The target was kinesin light chain from Bdelloidea.

Target sequence: MGNYPKAFSYYGKALEIRQQSLPSNHPDLASSYNNIGFVHNDMGNYPEALSLHEKVLKIRQQSLPSNHRDLAQSYNNIGLVHENMGIYSKARTFYERAIQIAQQSLSSNHPKLQMLRNNLERVKNK

Starting minibinder: SILEEIERLLKELAEAALAGDEAAQRETFAALRKAVNDSGNPDIYQAYERYANFFPKFAKELNEQD

Here is the predicted structure of the unmutated complex.
């Protein structure tokens, strides 16, 4: 079947609905913005998706060391939106930045680095 | 298969989250992360990272053990 992206999406949507109704200790603001940004990206609302993922990047730049893997995640998320928009030169730039950051703290065989490199390869020659 | 294991763990994790069972959530999330890592598939890892956004505390705990 090979529906692993669909399984993750299906269960993620169920949790997203419940997250709005759960008693809060306020979920991490960055996590909330990322989740909403992904929903907009899925819908093709790319300006809104970028706005939310860029807010996360600013939060993390202000609170985390420059080599933190969560900074790399934020650059990757912005790259994914640009890729979906077909703006491959920007997607490449953001993926390259994500890799540069992640290499400073993760081993060369770490799954996160392999995922980031796969993303870069997807857009590199477009 | 590893894909069947991942699907089973996703269902189990969603059930634990809806029940408010933190211990079950932590245990099942750790198993899911291990299965995703063992898959060696970067597309699965990309999907997992989005899903992990719903469990930032557990993801952070496990990342700090790397």
């Amino acid at each position: 079947m090979g529906n692993y992206p669909k399984a993750f999406s299906y269960y993620g949507k169920a949790l997203e609905i419940r997250q709005q109704s759960l008693p809060s200790n306020h979920p991490d603001l960055a996590s909330s913005y990322n989740n909403i940004g992904f929903v907009h990206n899925d819908m093709g609302n790319y300006p809104e998706a970028l706005s939310l993922h860029e807010k996360v990047l600013k939060i993390r730049q202000q609170s985390l060391p420059s080599n933190h893997r969560d900074l790399a995640q934020s650059y990757n998320n912005i790259g994914l939106v640009h890729e979906n928009m077909g703006i491959y030169s920007k997607a490449r730039t953001f993926y390259e930045r994500a890799i540069q950051i992640a290499q400073q703290s993760l081993s060369s065989n770490h799954p996160k680095l392999q995922m980031l490199r796969n993303n870069l390869e997807r857009v590199k020659n477009k | 298969s590893i894909l069947e294991e991942i699907e089973r763990l996703l269902k189990e994790l969603a059930e634990a989250a809806l029940a408010g069972d933190e211990a079950a959530q932590r245990e099942t999330f750790a198993a899911l992360r291990k299965a995703v890592n063992d898959s060696g598939n970067p597309d699965i890892y990309q999907a997992y990272e989005r899903y992990a956004n719903f469990f930032p505390k557990f993801a952070k705990e496990l990342n700090e053990q790397d």

Nothing was measured at the bench; all structures and effects on binding are a model's predictions.

## R50→K

Binder R50, in helix 3, lay against target F38 and formed a salt bridge with target D42. Versus the current lead, at this point the starting design, the R50→K mutant was predicted to bind more weakly. Lysine kept both contacts, but binder Y45 lost its hydrogen bond to target R69. The shorter side chain may have altered how the helix sat.

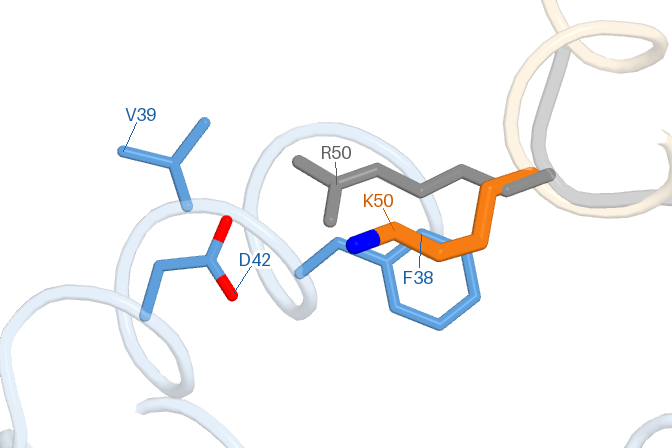
R50→K beside target F38, V39 and D42, with the old side chain gray, the new one orange and target residues blue. The close-ups each come from a single predicted structure, whose polar contacts are dashed; only those that persist from model to model count as bonds in the text.

## E49→R

Binder E49, also in helix 3, formed a salt bridge with target K112. In the model, the E49→R swap seemed to hurt badly. The mutant could not be placed reliably on the target, plausibly because an attraction had become a repulsion between positive charges.

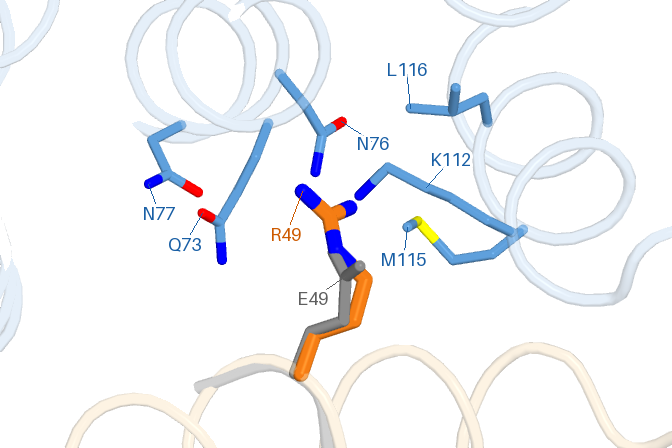
E49→R overlaid on the lead's pose, near target Q73, N76, K112 and M115.

## L10→H

Binder L10, in helix 1, nestled against target A7, F8 and Y11. With L10→H installed, the design was expected to be an inferior binder. Histidine only grazed target Y10 and the binder shifted: its I6, K11 and A14 lost their packing, although its F54 reached target Y11. A polar ring probably suited this hydrophobic patch poorly.

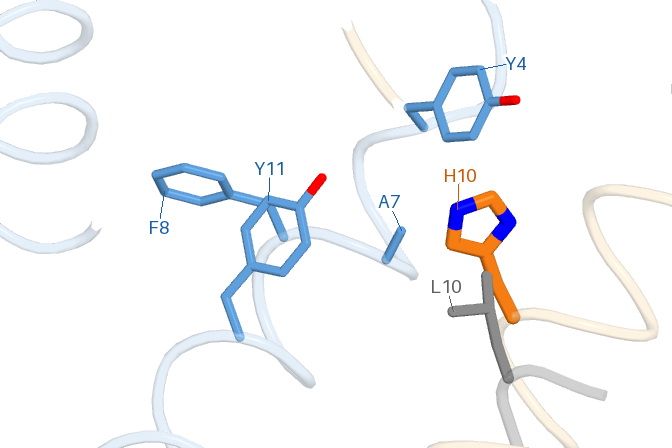
L10→H with target Y4, A7, F8 and Y11.

## A47→L

Binder A47, in helix 3, touched target F8. For the A47→L mutant, predicted affinity fell relative to the current lead. Leucine reached target Y4 as well as F8, but binder L10 lost target A7 and Y11, and binder Y48 lost target F8. The added bulk likely pushed these neighbors off the surface.

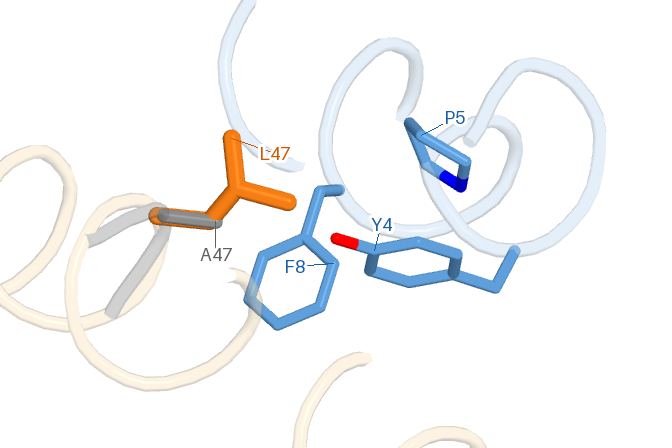
A47→L with target Y4, P5 and F8.

## N53→S

Binder N53, in helix 3, lightly brushed target S31, N34, N35, F38 and Q73. When N53→S was applied, binding was predicted to weaken. Serine gained a hydrogen bond to target N35, while the one between binder Y45 and target R69 disappeared. That trade did not clearly explain the result.

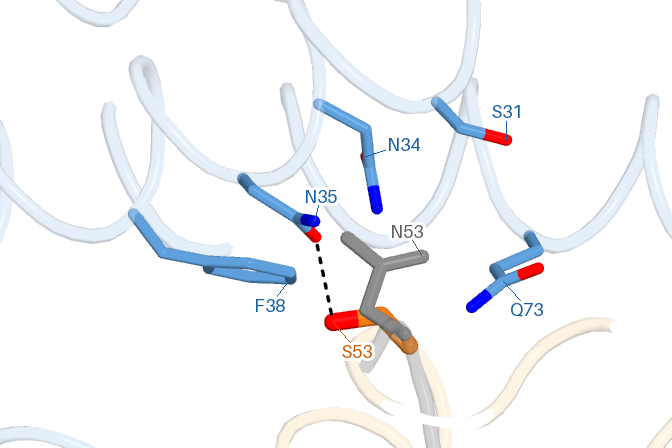
N53→S among target S31, N34, N35, F38 and Q73.

## E49→Q

This swap put a neutral amide in place of binder E49, the partner of target K112. Computationally, the E49→Q mutant bound far less favorably than the current lead, and no dependable binding mode emerged. Glutamine is close to glutamate in size, so this result and the arginine mutant together pointed to a need for negative charge.

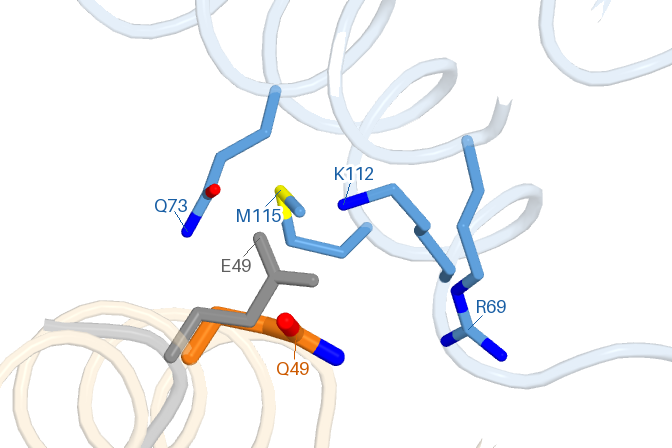
E49→Q overlaid on the lead's pose, near target R69, Q73, K112 and M115.

## D66→Q

D66, the binder's C-terminal residue, made a salt bridge with target R69 and a hydrogen bond to target H110. Set against the current lead, D66→Q was predicted to bind much more weakly. Its position on the target became uncertain, suggesting that the acidic side chain had helped anchor the tail.

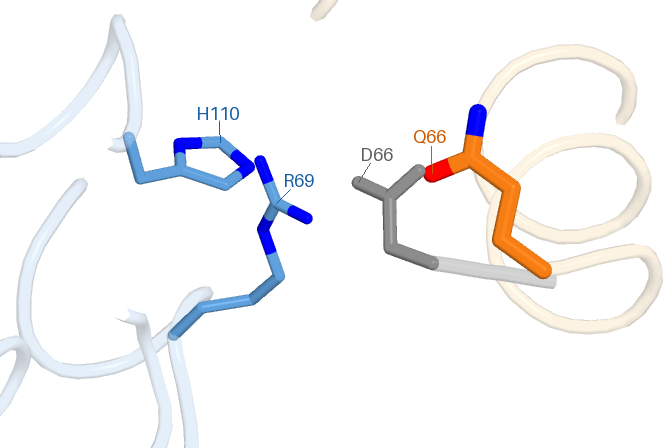
D66→Q overlaid on the lead's pose, near target R69 and H110.

## R50→P

Proline replaced the binder arginine that spanned target F38 and D42. The R50→P swap appeared to do great harm to modelled binding, and no convincing complex was found. Proline cannot form the salt bridge and lacks a backbone NH, so it probably also distorted helix 3.

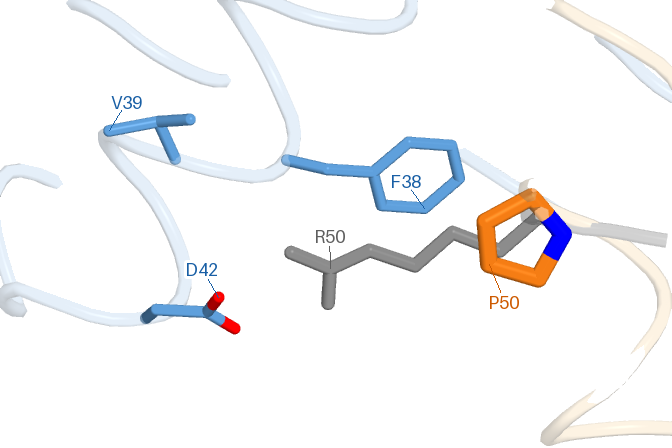
R50→P overlaid on the lead's pose, near target F38, V39 and D42.

## D43→L

Binder D43, early in helix 3, rested on target Y4 and hydrogen-bonded to target N118. With D43→L in place, the model predicted a poorer binder. Leucine merely skimmed target N118 and R122, apparently giving up the hydrogen bond without finding useful packing in return.

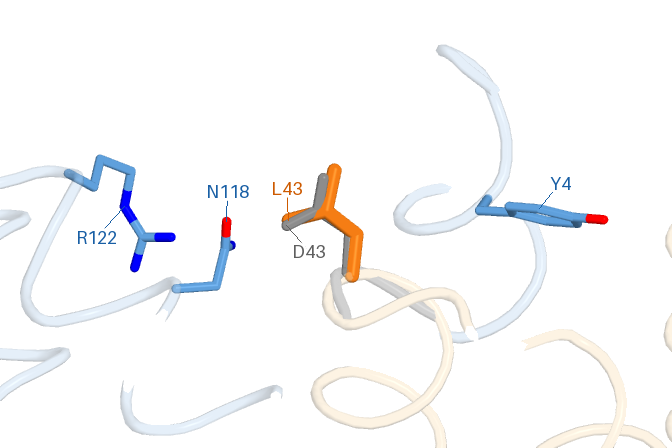
D43→L with target Y4, N118 and R122.

## I6→L

Binder I6, in helix 1, pressed against target F8. In the I6→L mutant, computed affinity dropped far below that of the current lead. There was no trustworthy pose from which to read a cause. Since the two residues are isomers, side-chain shape may have mattered here beyond hydrophobicity.

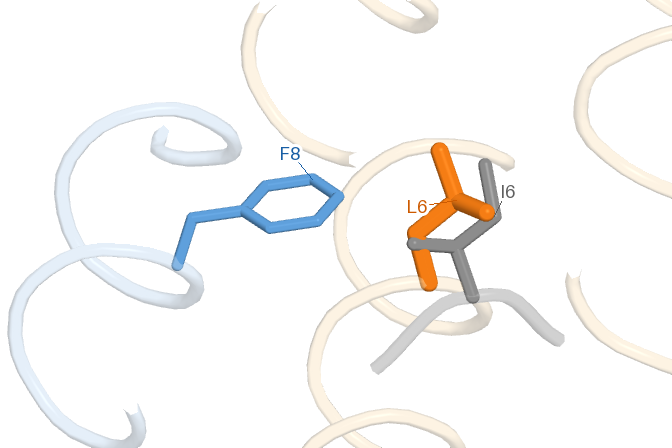
I6→L overlaid on the lead's pose, next to target F8.

## L18→Q

Binder L18, in helix 1, lay along target R18. With L18→Q applied, the hold on the target was expected to strengthen, and this mutant became the current lead. Glutamine made only glancing contact with target R18, so no new bond accounted for the gain. A polar side chain may simply have sat more comfortably beside a charged one.

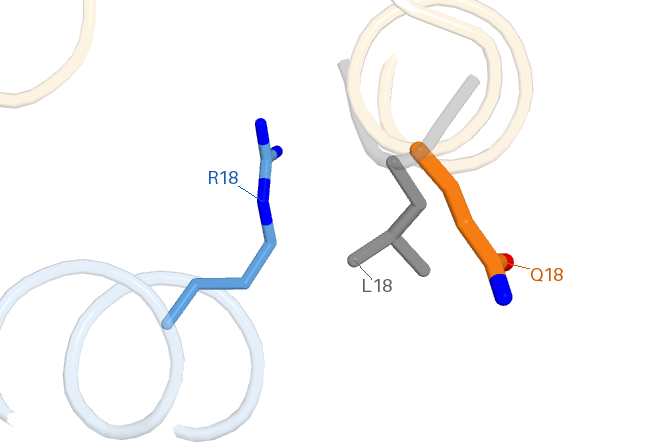
L18→Q next to target R18.

## Q18→E

The new binder Q18 was just within reach of target R18. The Q18→E swap seemed to do little to predicted binding, and glutamine stayed. Glutamate touched the arginine just as lightly and formed no salt bridge, which may be why the complementary charge added nothing.

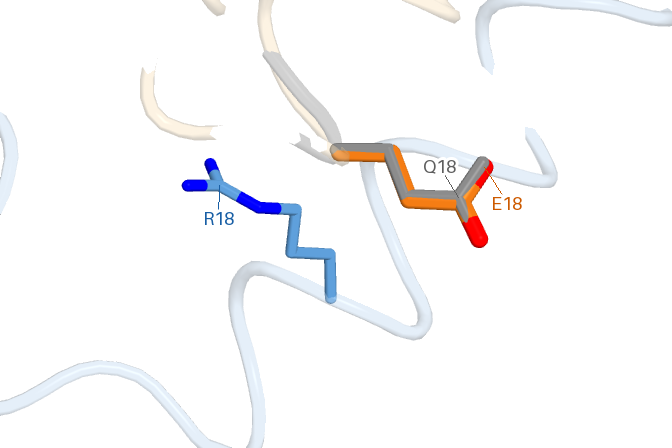
Q18→E next to target R18.

## L10→F

Phenylalanine replaced binder L10 on the patch formed by target A7, F8 and Y11. Carrying L10→F, the design was predicted to be a far inferior binder. The ring kept those contacts, binder E7 reached target K6, and binder N53 gained hydrogen bonds to target S31 and N34. However, binder I6 and Y48 came away from target F8, and binder K11 from target Y11. Like histidine, phenylalanine seemed to disturb the packing that leucine allowed around it.

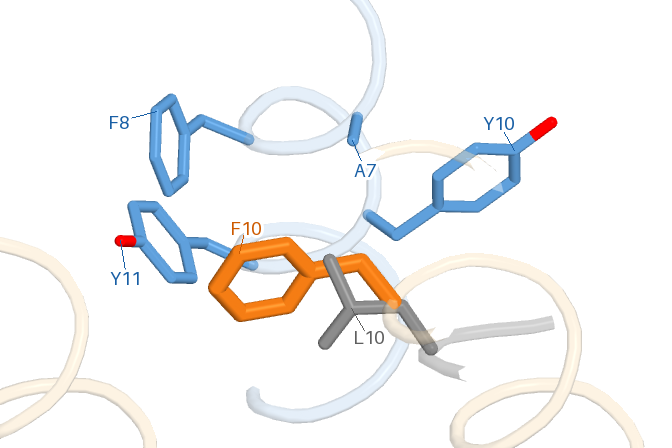
L10→F with target A7, F8, Y10 and Y11.

## P56→K

Binder P56 began helix 4 and, in the current lead, touched target D28. In the computation, P56→K compared very unfavorably with that lead. The mutant found no well-defined placement, despite offering a positive charge near an aspartate. Proline's rigidity may have been needed to set the turn into helix 4.

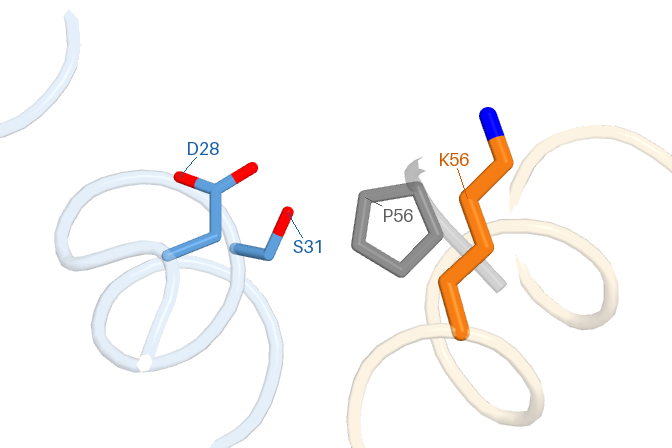
P56→K overlaid on the lead's pose, near target D28 and S31.

## L3→I

Binder L3, early in helix 1, had no consistent contact with the target. The L3→I mutant and the current lead were predicted to bind about equally, so leucine was retained. Isoleucine picked up target P5, a contact probably too peripheral to matter.

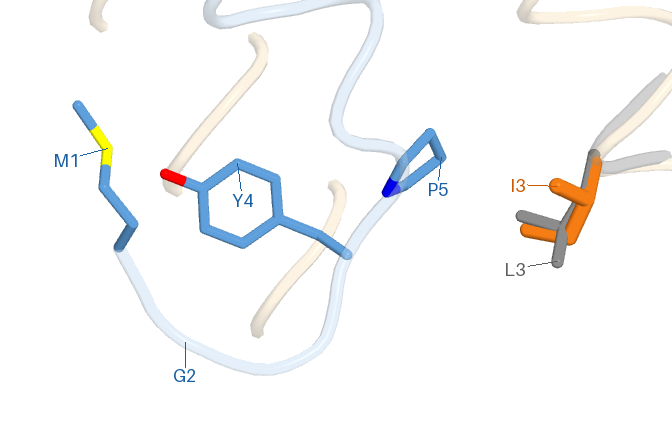
L3→I with target M1, G2, Y4 and P5.

## F54→Y

Binder F54, at the end of helix 3, covered target G12, L15, E16 and N35. The F54→Y swap appeared to leave modelled binding about the same and was not kept. Tyrosine held the same contacts, while binder P56 lost target D28. The shared ring presumably did the work, with little help from the hydroxyl.

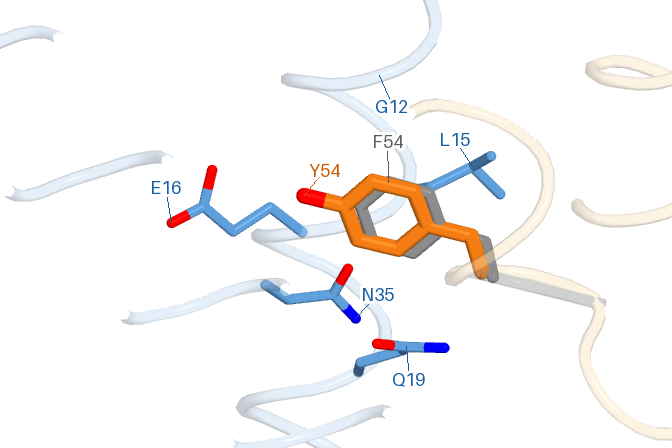
F54→Y with target G12, L15, E16, Q19 and N35.

## N63→D

Binder N63, in helix 4, leaned on target R69 and hydrogen-bonded to it. With N63→D installed, the design was predicted to be a superior binder and became the current lead. Aspartate kept the packing and formed a salt bridge with target R69, and binder D66 now packed against that arginine too. The attraction likely outweighed any repulsion from nearby target D70.

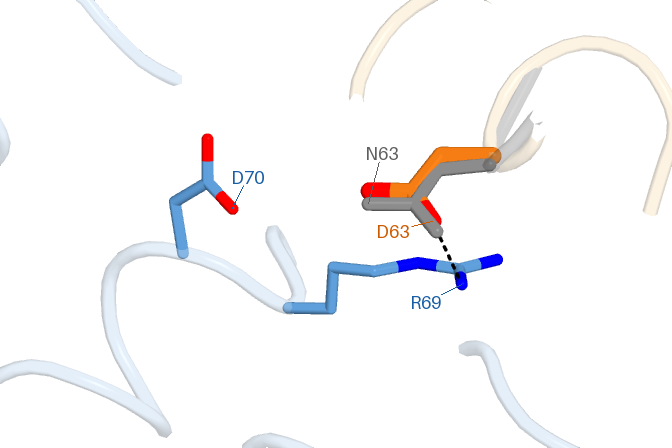
N63→D with target R69 and D70.

## The resulting design

The best design overall carried L18→Q and N63→D, and was predicted to bind far better than the starting minibinder, with a confidently modelled interface.

Final sequence: SILEEIERLLKELAEAAQAGDEAAQRETFAALRKAVNDSGNPDIYQAYERYANFFPKFAKELDEQD

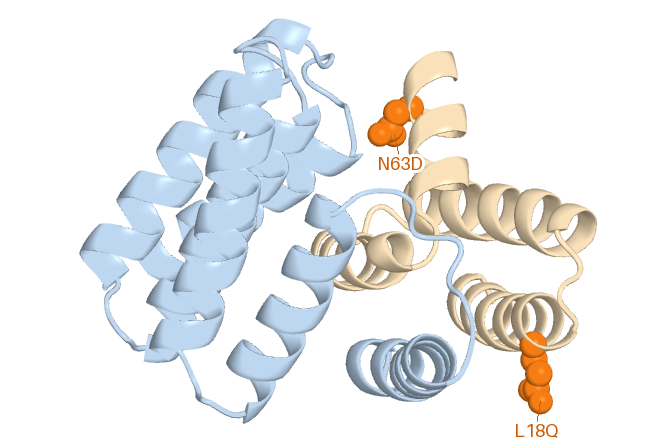
The whole final complex, with the target pale blue, the binder pale orange and the swapped side chains Q18 and D63 as orange spheres.

## What the target wanted

The predictions favored a closely fitted hydrophobic face against target Y4, F8, Y11 and L15, supplied by binder I6, L10, I44, A47, Y48, Y51, F54 and F55. Among the residues tried, isoleucine suited position 6, leucine position 10 and a small alanine position 47, while position 54 accepted phenylalanine or tyrosine.

Elsewhere they favored matched charges: binder E49 opposite target K112, binder R50 opposite target D42, and binder D63 and D66 around target R69. Binder D43 contributed a hydrogen bond to target N118, and binder Q46, never varied, bonded to target N76 and N119. Binder position 18 did better with a polar side chain, and position 53 with asparagine rather than serine.

The binder swaps to avoid, according to the predictions, were those that removed the acid at 43, 49 or 66, added rings or bulk at 10 or 47, changed the branching at 6, put lysine or proline at 50, or traded P56 for lysine. Gaining a contact was not enough when the surrounding packing was lost.